User: How does a nanobody grip a site that mixes charged side chains, an exposed tryptophan and the backbone of a strand? The target is the regulatory protein AsnC from the TACK group of archaea, possibly just one domain of it.

Target: MATAYVLVNCELGSEEAVISELKSIEGVVEVRGTFGAYDILAKVESSQVEALRETITWKIRKIPKIRSTLTLMGIQGQE

Starting nanobody: QVQLVESGGGLVQAGGSLRLSCAASGITLISYDVGWYRQAPGKERELVAGILSGSTRPYYADSVKGRFTISRDNAKNTVYLQMNSLKPEDTAVYYCAAEDEGASYLKYWGQGTQVTVSS

The two are predicted to dock like this:
């Protein structure tokens, strides 16, 4: 099981809409609003690293109100 | 300086074909996730097709699946979009974009190429 943590910045005032869109994506298993340098944290899981990258790049980053993302790939066995 | 230059657009009859090219300078496209987007007047820009760095599987939007093919020629630092069975609904300005997966807000865009499909 491959895991990634995607930090998301979105347009001001769009946080709830972006959170809702993120929750609808298959493979996104947790979505939280955050305070600080980023607005939202999404946890993404998949059986394959390539499918994980596809979810992030083609499903998450296509959301119109997202300004930027930063992806942190999980390291298996470091927990 | 990074530049992406789209070419290959034009006027074509419905059912026809066009091949778009996105040539890059200042970056090496093999290291980037590359997407083709389109924007019709009055609509938001939408992702049409994409290919990840190092990936063997492209992504297609449902509306173009089976008609469009994205490909990469690393020797020419160019990404192509082969568009077959074109419909009037495909009329839009087509843009290529390159995204460095490590720098999540660095996204390079081309100037766009117009595709017009007449009925």

Expert: It has to reconcile charge pairing, nonpolar packing and hydrogen-bond geometry in a small space. With each chain numbered sequentially, the target presents R53, E54, T57, W58, R61 and K62 on a helical surface, and S68 through M73 in a strand region. All structures and binding outcomes here come from computational prediction, not measurement. Each round is compared with the parent, the best design up to that point.

User: What does L52F do in the binder's CDR2?

Expert: Predicted affinity is lower. The leucine nestles against target R53, E54, T57 and W58, whereas the phenylalanine variant has no reliably placed complex. The ring may be too bulky, but there are no trustworthy contacts to confirm that.

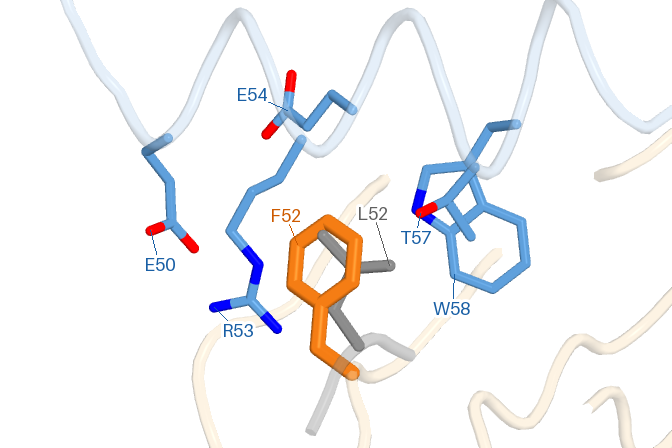
L52F beside target E50, R53, E54, T57 and W58, with the old side chain gray, the new one orange and target residues blue. In every panel, a dashed line is a polar contact in that particular model; the text follows the consensus of the predictions, so the two can differ.

User: And going smaller, with L52G?

Expert: Computed binding goes down, again without a dependable binding mode. Glycine removes the side chain that bridges those four target residues. Taken with phenylalanine, this suggests that leucine's size and shape matter.

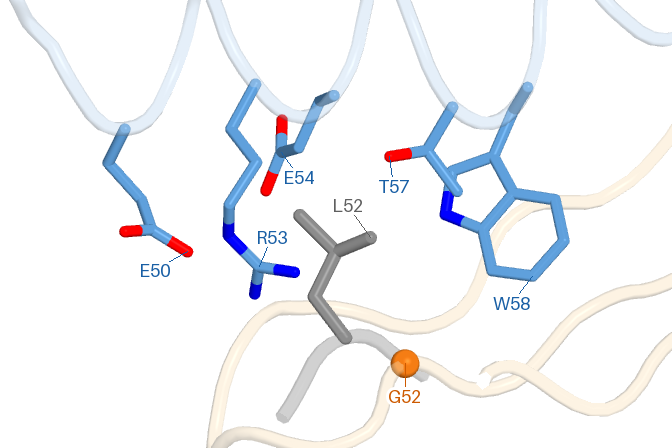
L52G with target E50, R53, E54, T57 and W58.

User: What about G102Y and Y105E together in CDR3?

Expert: The pair is superior by the score and becomes the parent. Glycine only grazes target L70, while Y102 lies against T71 and M73 and forms a backbone-to-backbone hydrogen bond with T71. E105 keeps the tyrosine's contact with target S68 and adds a hydrogen bond to it. Either swap, or both, could account for the gain.

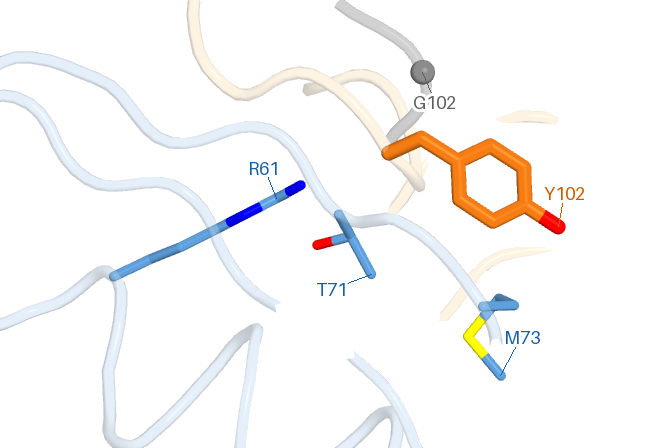
G102Y with target R61, T71 and M73.

User: What happens with Y102S on that parent?

Expert: It is computed to be unfavorable. Serine merely brushes target R61, L70 and T71, losing the tyrosine's packing and backbone bond. Binder D100 also loses its backbone hydrogen bond to R61, although binder S104 gains a bond to T69. Since E105 is unchanged, the tyrosine appears to contribute in its own right, perhaps by holding the loop against the strand.

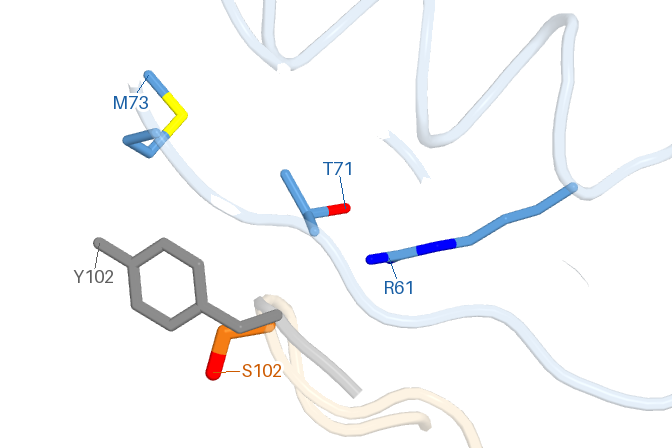
Y102S with target R61, T71 and M73.

User: How does E99Y fare, also in CDR3?

Expert: This swap gives lower predicted affinity. The glutamate rests against target R61 and forms a salt bridge with it, which neutral tyrosine cannot do. The variant's placement is too uncertain to show what happens instead.

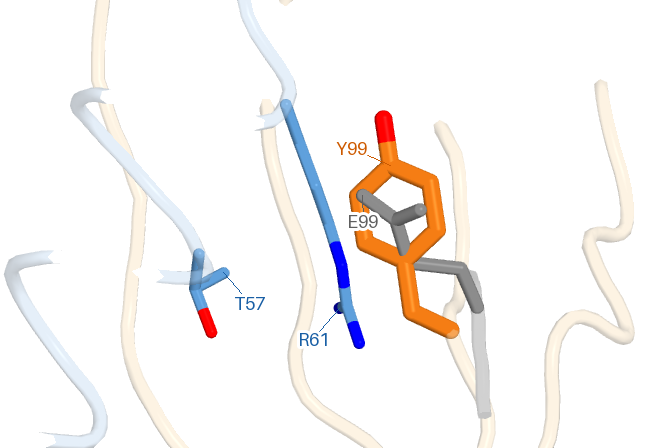
E99Y with target T57 and R61.

User: And A103N, next to the binder's Y102?

Expert: Computed binding goes up sharply, and N103 joins the parent. Alanine has only glancing contact with target R61, T69 and L70, while asparagine settles against L70. Its extra reach probably improves the fit, though that contact alone hardly explains so large a gain.

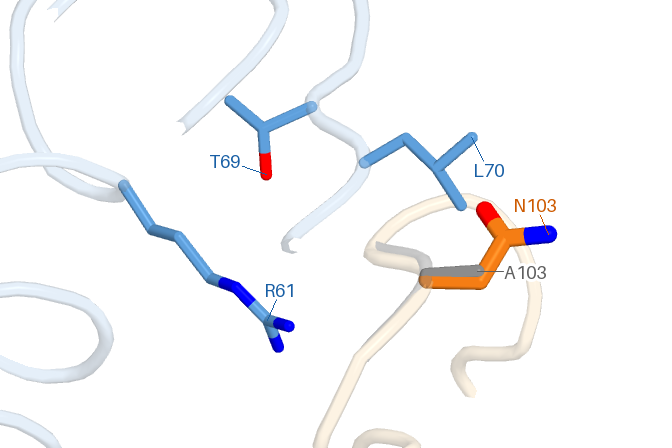
A103N with target R61, T69 and L70.

User: What does V34P do in CDR1?

Expert: It is inferior by the score. Valine just skims target W58, and proline makes no persistent target contact. Neighboring binder D33 loses its hydrogen bond and packing with T57, despite new contacts from binder Y59 to K62 and binder E99 to R61. Proline restricts the backbone and lacks an amide hydrogen, so it may displace its neighbor.

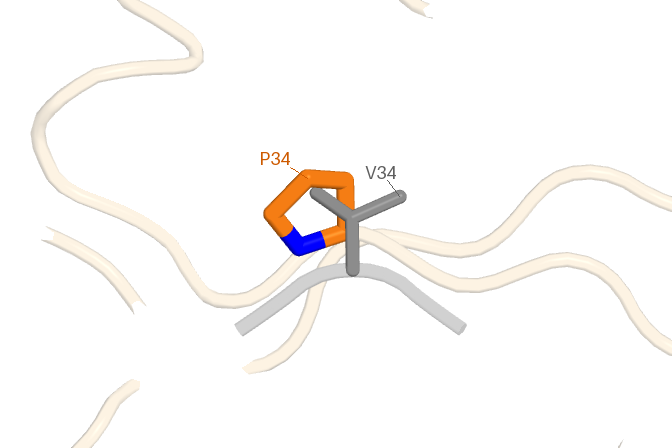
V34P, with no target residue near enough to be drawn.

User: What does E99Y do now that the parent carries N103?

Expert: Predicted affinity is much lower. This time the contacts can be read: the salt bridge to target R61 is gone, and tyrosine scarcely reaches that residue. Binder D33 picks up a salt bridge to R61 and framework E44 meets target P64, but these evidently do not compensate. Both parents favor the acid at 99.

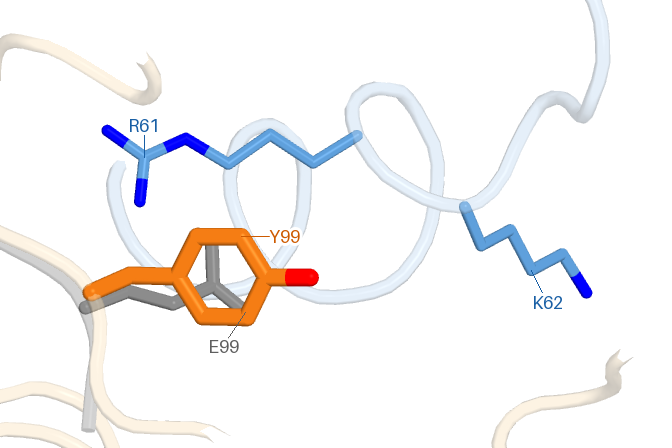
E99Y with target R61 and K62.

User: Back in CDR2, what about L52H?

Expert: The swap is computed to be strongly unfavorable. Histidine retains leucine's contacts with target R53, E54, T57 and W58 and adds a hydrogen bond to W58, while binder E99 gains packing on R61. Those contacts do not explain the loss. One possibility is that a flat, polar ring sheds water at a cost and fits less well than branched, nonpolar leucine.

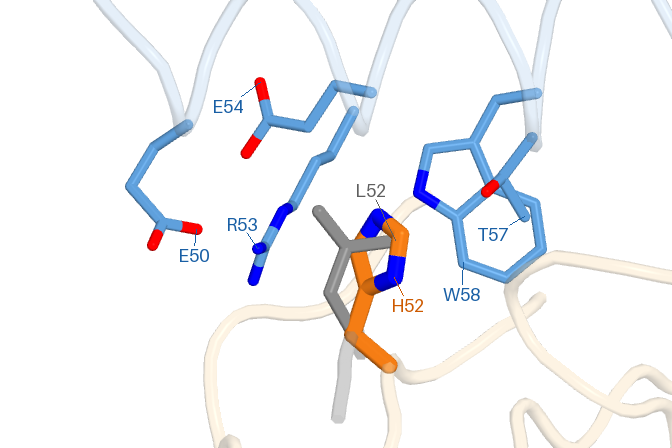
L52H with target E50, R53, E54, T57 and W58.

User: How about S55R in CDR2 with E101V in CDR3?

Expert: Together they send computed binding down. Serine's hydrogen bond to target E50 disappears, and the arginine finds no lasting partner, though binder T56 now touches E50. Valine keeps the backbone bond to target R61 but forfeits glutamate's salt bridge with R53. Each swap removes a polar contact, so the cost cannot be assigned to one.

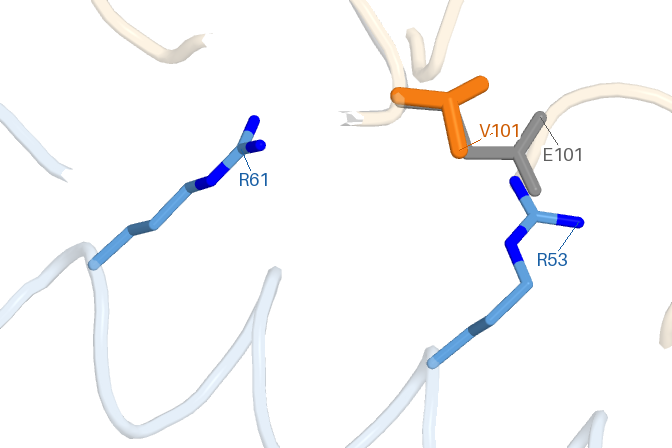
E101V with target R53 and R61.

User: What comes of G50K in the binder's CDR2?

Expert: By the score it is far inferior. Glycine sits in faint contact with target W58, and with lysine the complex has no reliable arrangement. There may be no room for a long, charged side chain so close to the tryptophan.

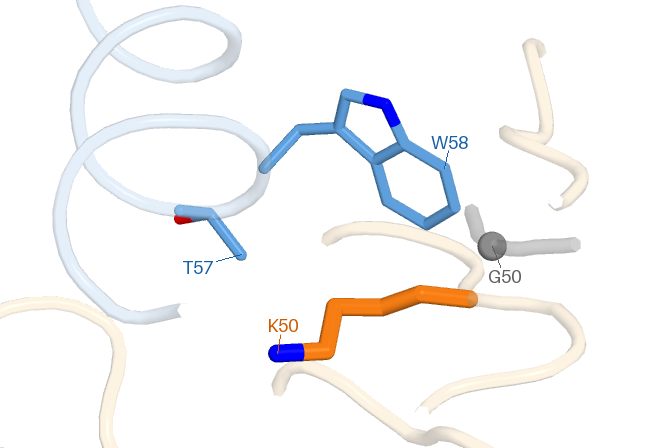
G50K with target T57 and W58.

User: And S104Q in CDR3?

Expert: Predicted affinity is lower. Serine lies against target R61 and bonds to the T69 backbone through both its own backbone and its side chain. Glutamine preserves these contacts and adds packing on S68 and T69, plus another hydrogen bond to T69. The contacts therefore leave the drop unexplained, although fixing a longer, flexible side chain in place could carry a cost.

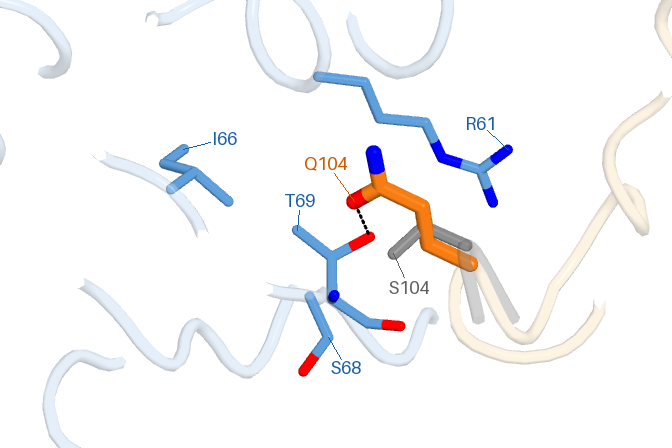
S104Q with target R61, I66, S68 and T69.

User: What if Y102R is combined with S104A?

Expert: Computed binding goes down steeply. Both positions keep their backbone pairing, with target T71 and T69 respectively. However, arginine loses the tyrosine's packing on T71 and M73, and alanine lacks the hydroxyl that bonds to the T69 backbone. Backbone pairing alone seems insufficient, though the two losses cannot be separated.

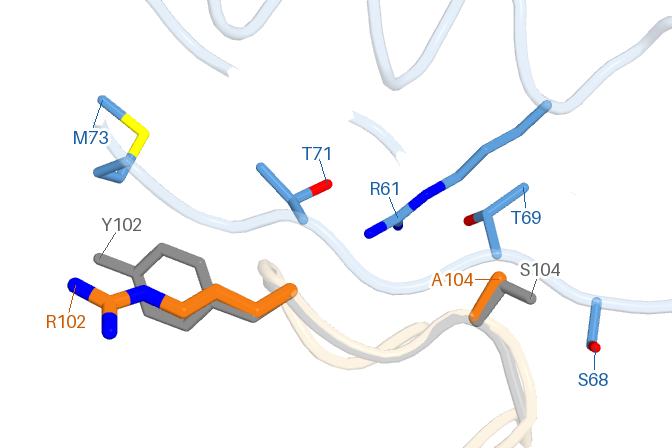
Y102R and S104A with target R61, S68, T69, T71 and M73.

User: And Y102N with S104Q?

Expert: That combination is computed to be highly unfavorable. N102 keeps the backbone bond to target T71 but loses the packing on T71 and M73. Q104 keeps its R61 contact and backbone pairing, and bonds to T69 in place of serine's side-chain bond to that residue's backbone. Binder D33 gains a salt bridge to R61. S104Q alone costs less, which again points to the value of the tyrosine.

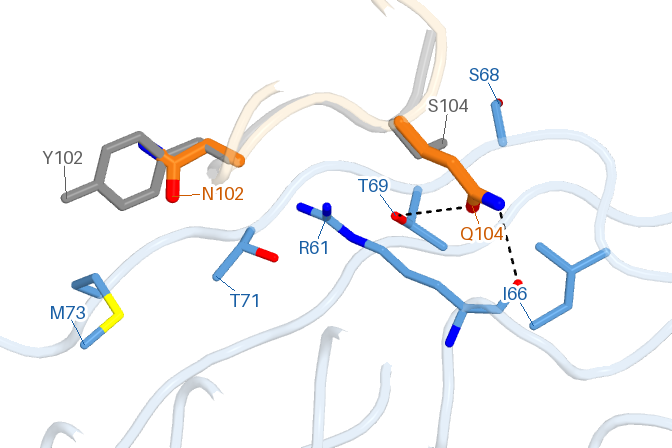
S104Q and Y102N with target R61, I66, S68, T69, T71 and M73.

User: What does D100S do in the same loop?

Expert: It leaves predicted affinity far lower. Aspartate and serine make the same backbone hydrogen bond to target R61, so direct contacts offer no explanation. The aspartate might help shape CDR3, or supply negative charge near a basic surface.

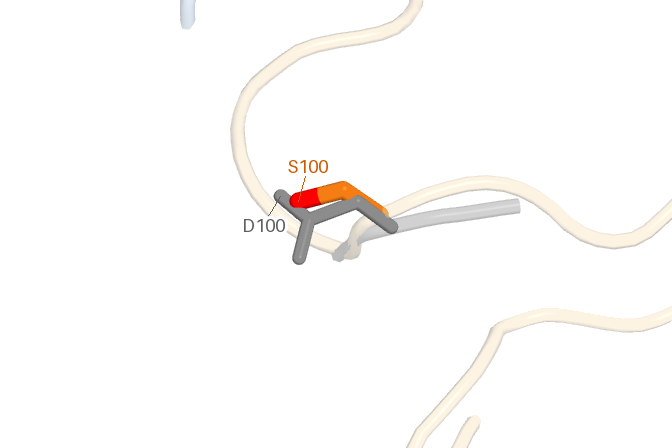
D100S, with no target residue close enough to be shown.

User: How does D33H fare in CDR1?

Expert: It is far superior by the score, and the parent now includes H33. Histidine, like aspartate, packs against target T57 and hydrogen-bonds to it, so the contacts do not reveal why. The ring may fill the space better, or losing a charge may ease repulsion with the binder's acidic CDR3.

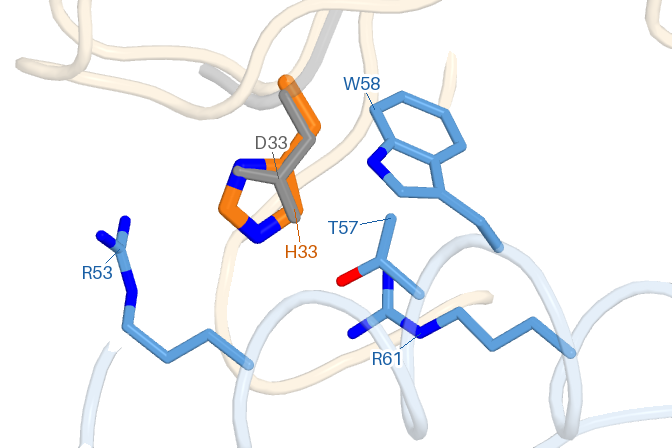
D33H with target R53, T57, W58 and R61.

User: What about L52S with E101Q?

Expert: There is a large fall in computed binding. Serine replaces leucine's broad packing with a hydrogen bond to target W58. Glutamine keeps the backbone bond to R61 but loses the salt bridge to R53. Binder S53 also loses a hydrogen bond to R53, binder Y102 its packing on T71, and binder S104 its packing on T69, while binder S55 gains contact with E50. The interface appears to loosen widely, and either swap could be responsible.

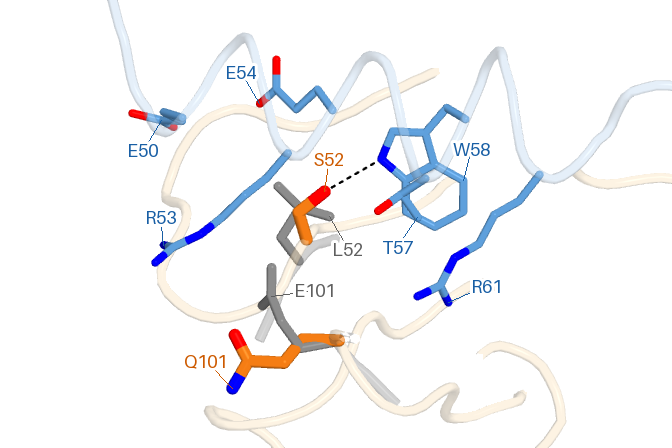
L52S and E101Q with target E50, R53, E54, T57, W58 and R61.

User: Which design comes out best overall?

Expert: The one carrying D33H, G102Y, A103N and Y105E. Its predicted affinity is far higher than that of the start, and its interface is modelled with confidence.

Best design: QVQLVESGGGLVQAGGSLRLSCAASGITLISYHVGWYRQAPGKERELVAGILSGSTRPYYADSVKGRFTISRDNAKNTVYLQMNSLKPEDTAVYYCAAEDEYNSELKYWGQGTQVTVSS

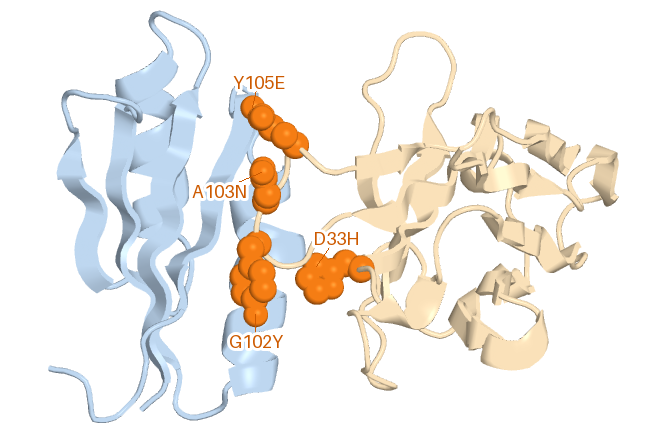
The whole final complex, with the target pale blue, the binder pale orange and side chains that differ from the start as orange spheres.

User: So what does this target want from a binder?

Expert: On the helical surface, the predictions favor a medium-sized, nonpolar leucine at binder 52, with binder L47 and Y59 also covering target W58. They prefer histidine to aspartate at binder 33, against T57. Charges are paired in the best design: binder E99 with target R61 and K62, binder E101 with R53, and binder R57 with E54, while binder S55 hydrogen-bonds to E50. Of these, only E99 is tested on its own.

Along the strand, the predictions favor CDR3 backbone pairing with target T69 and T71, supported by tyrosine at binder 102 over T71 and M73, asparagine at 103 against L70, and compact serine at 104. Binder E105 touches S68, but its separate value is unknown.

They disfavor rings or very small residues at binder 52, lysine at 50, proline at 34, losing the ring at 102, and giving up the acids at 99 and 100. Extra hydrogen bonds are not sufficient either, since both H52 and Q104 add one and still lower predicted affinity.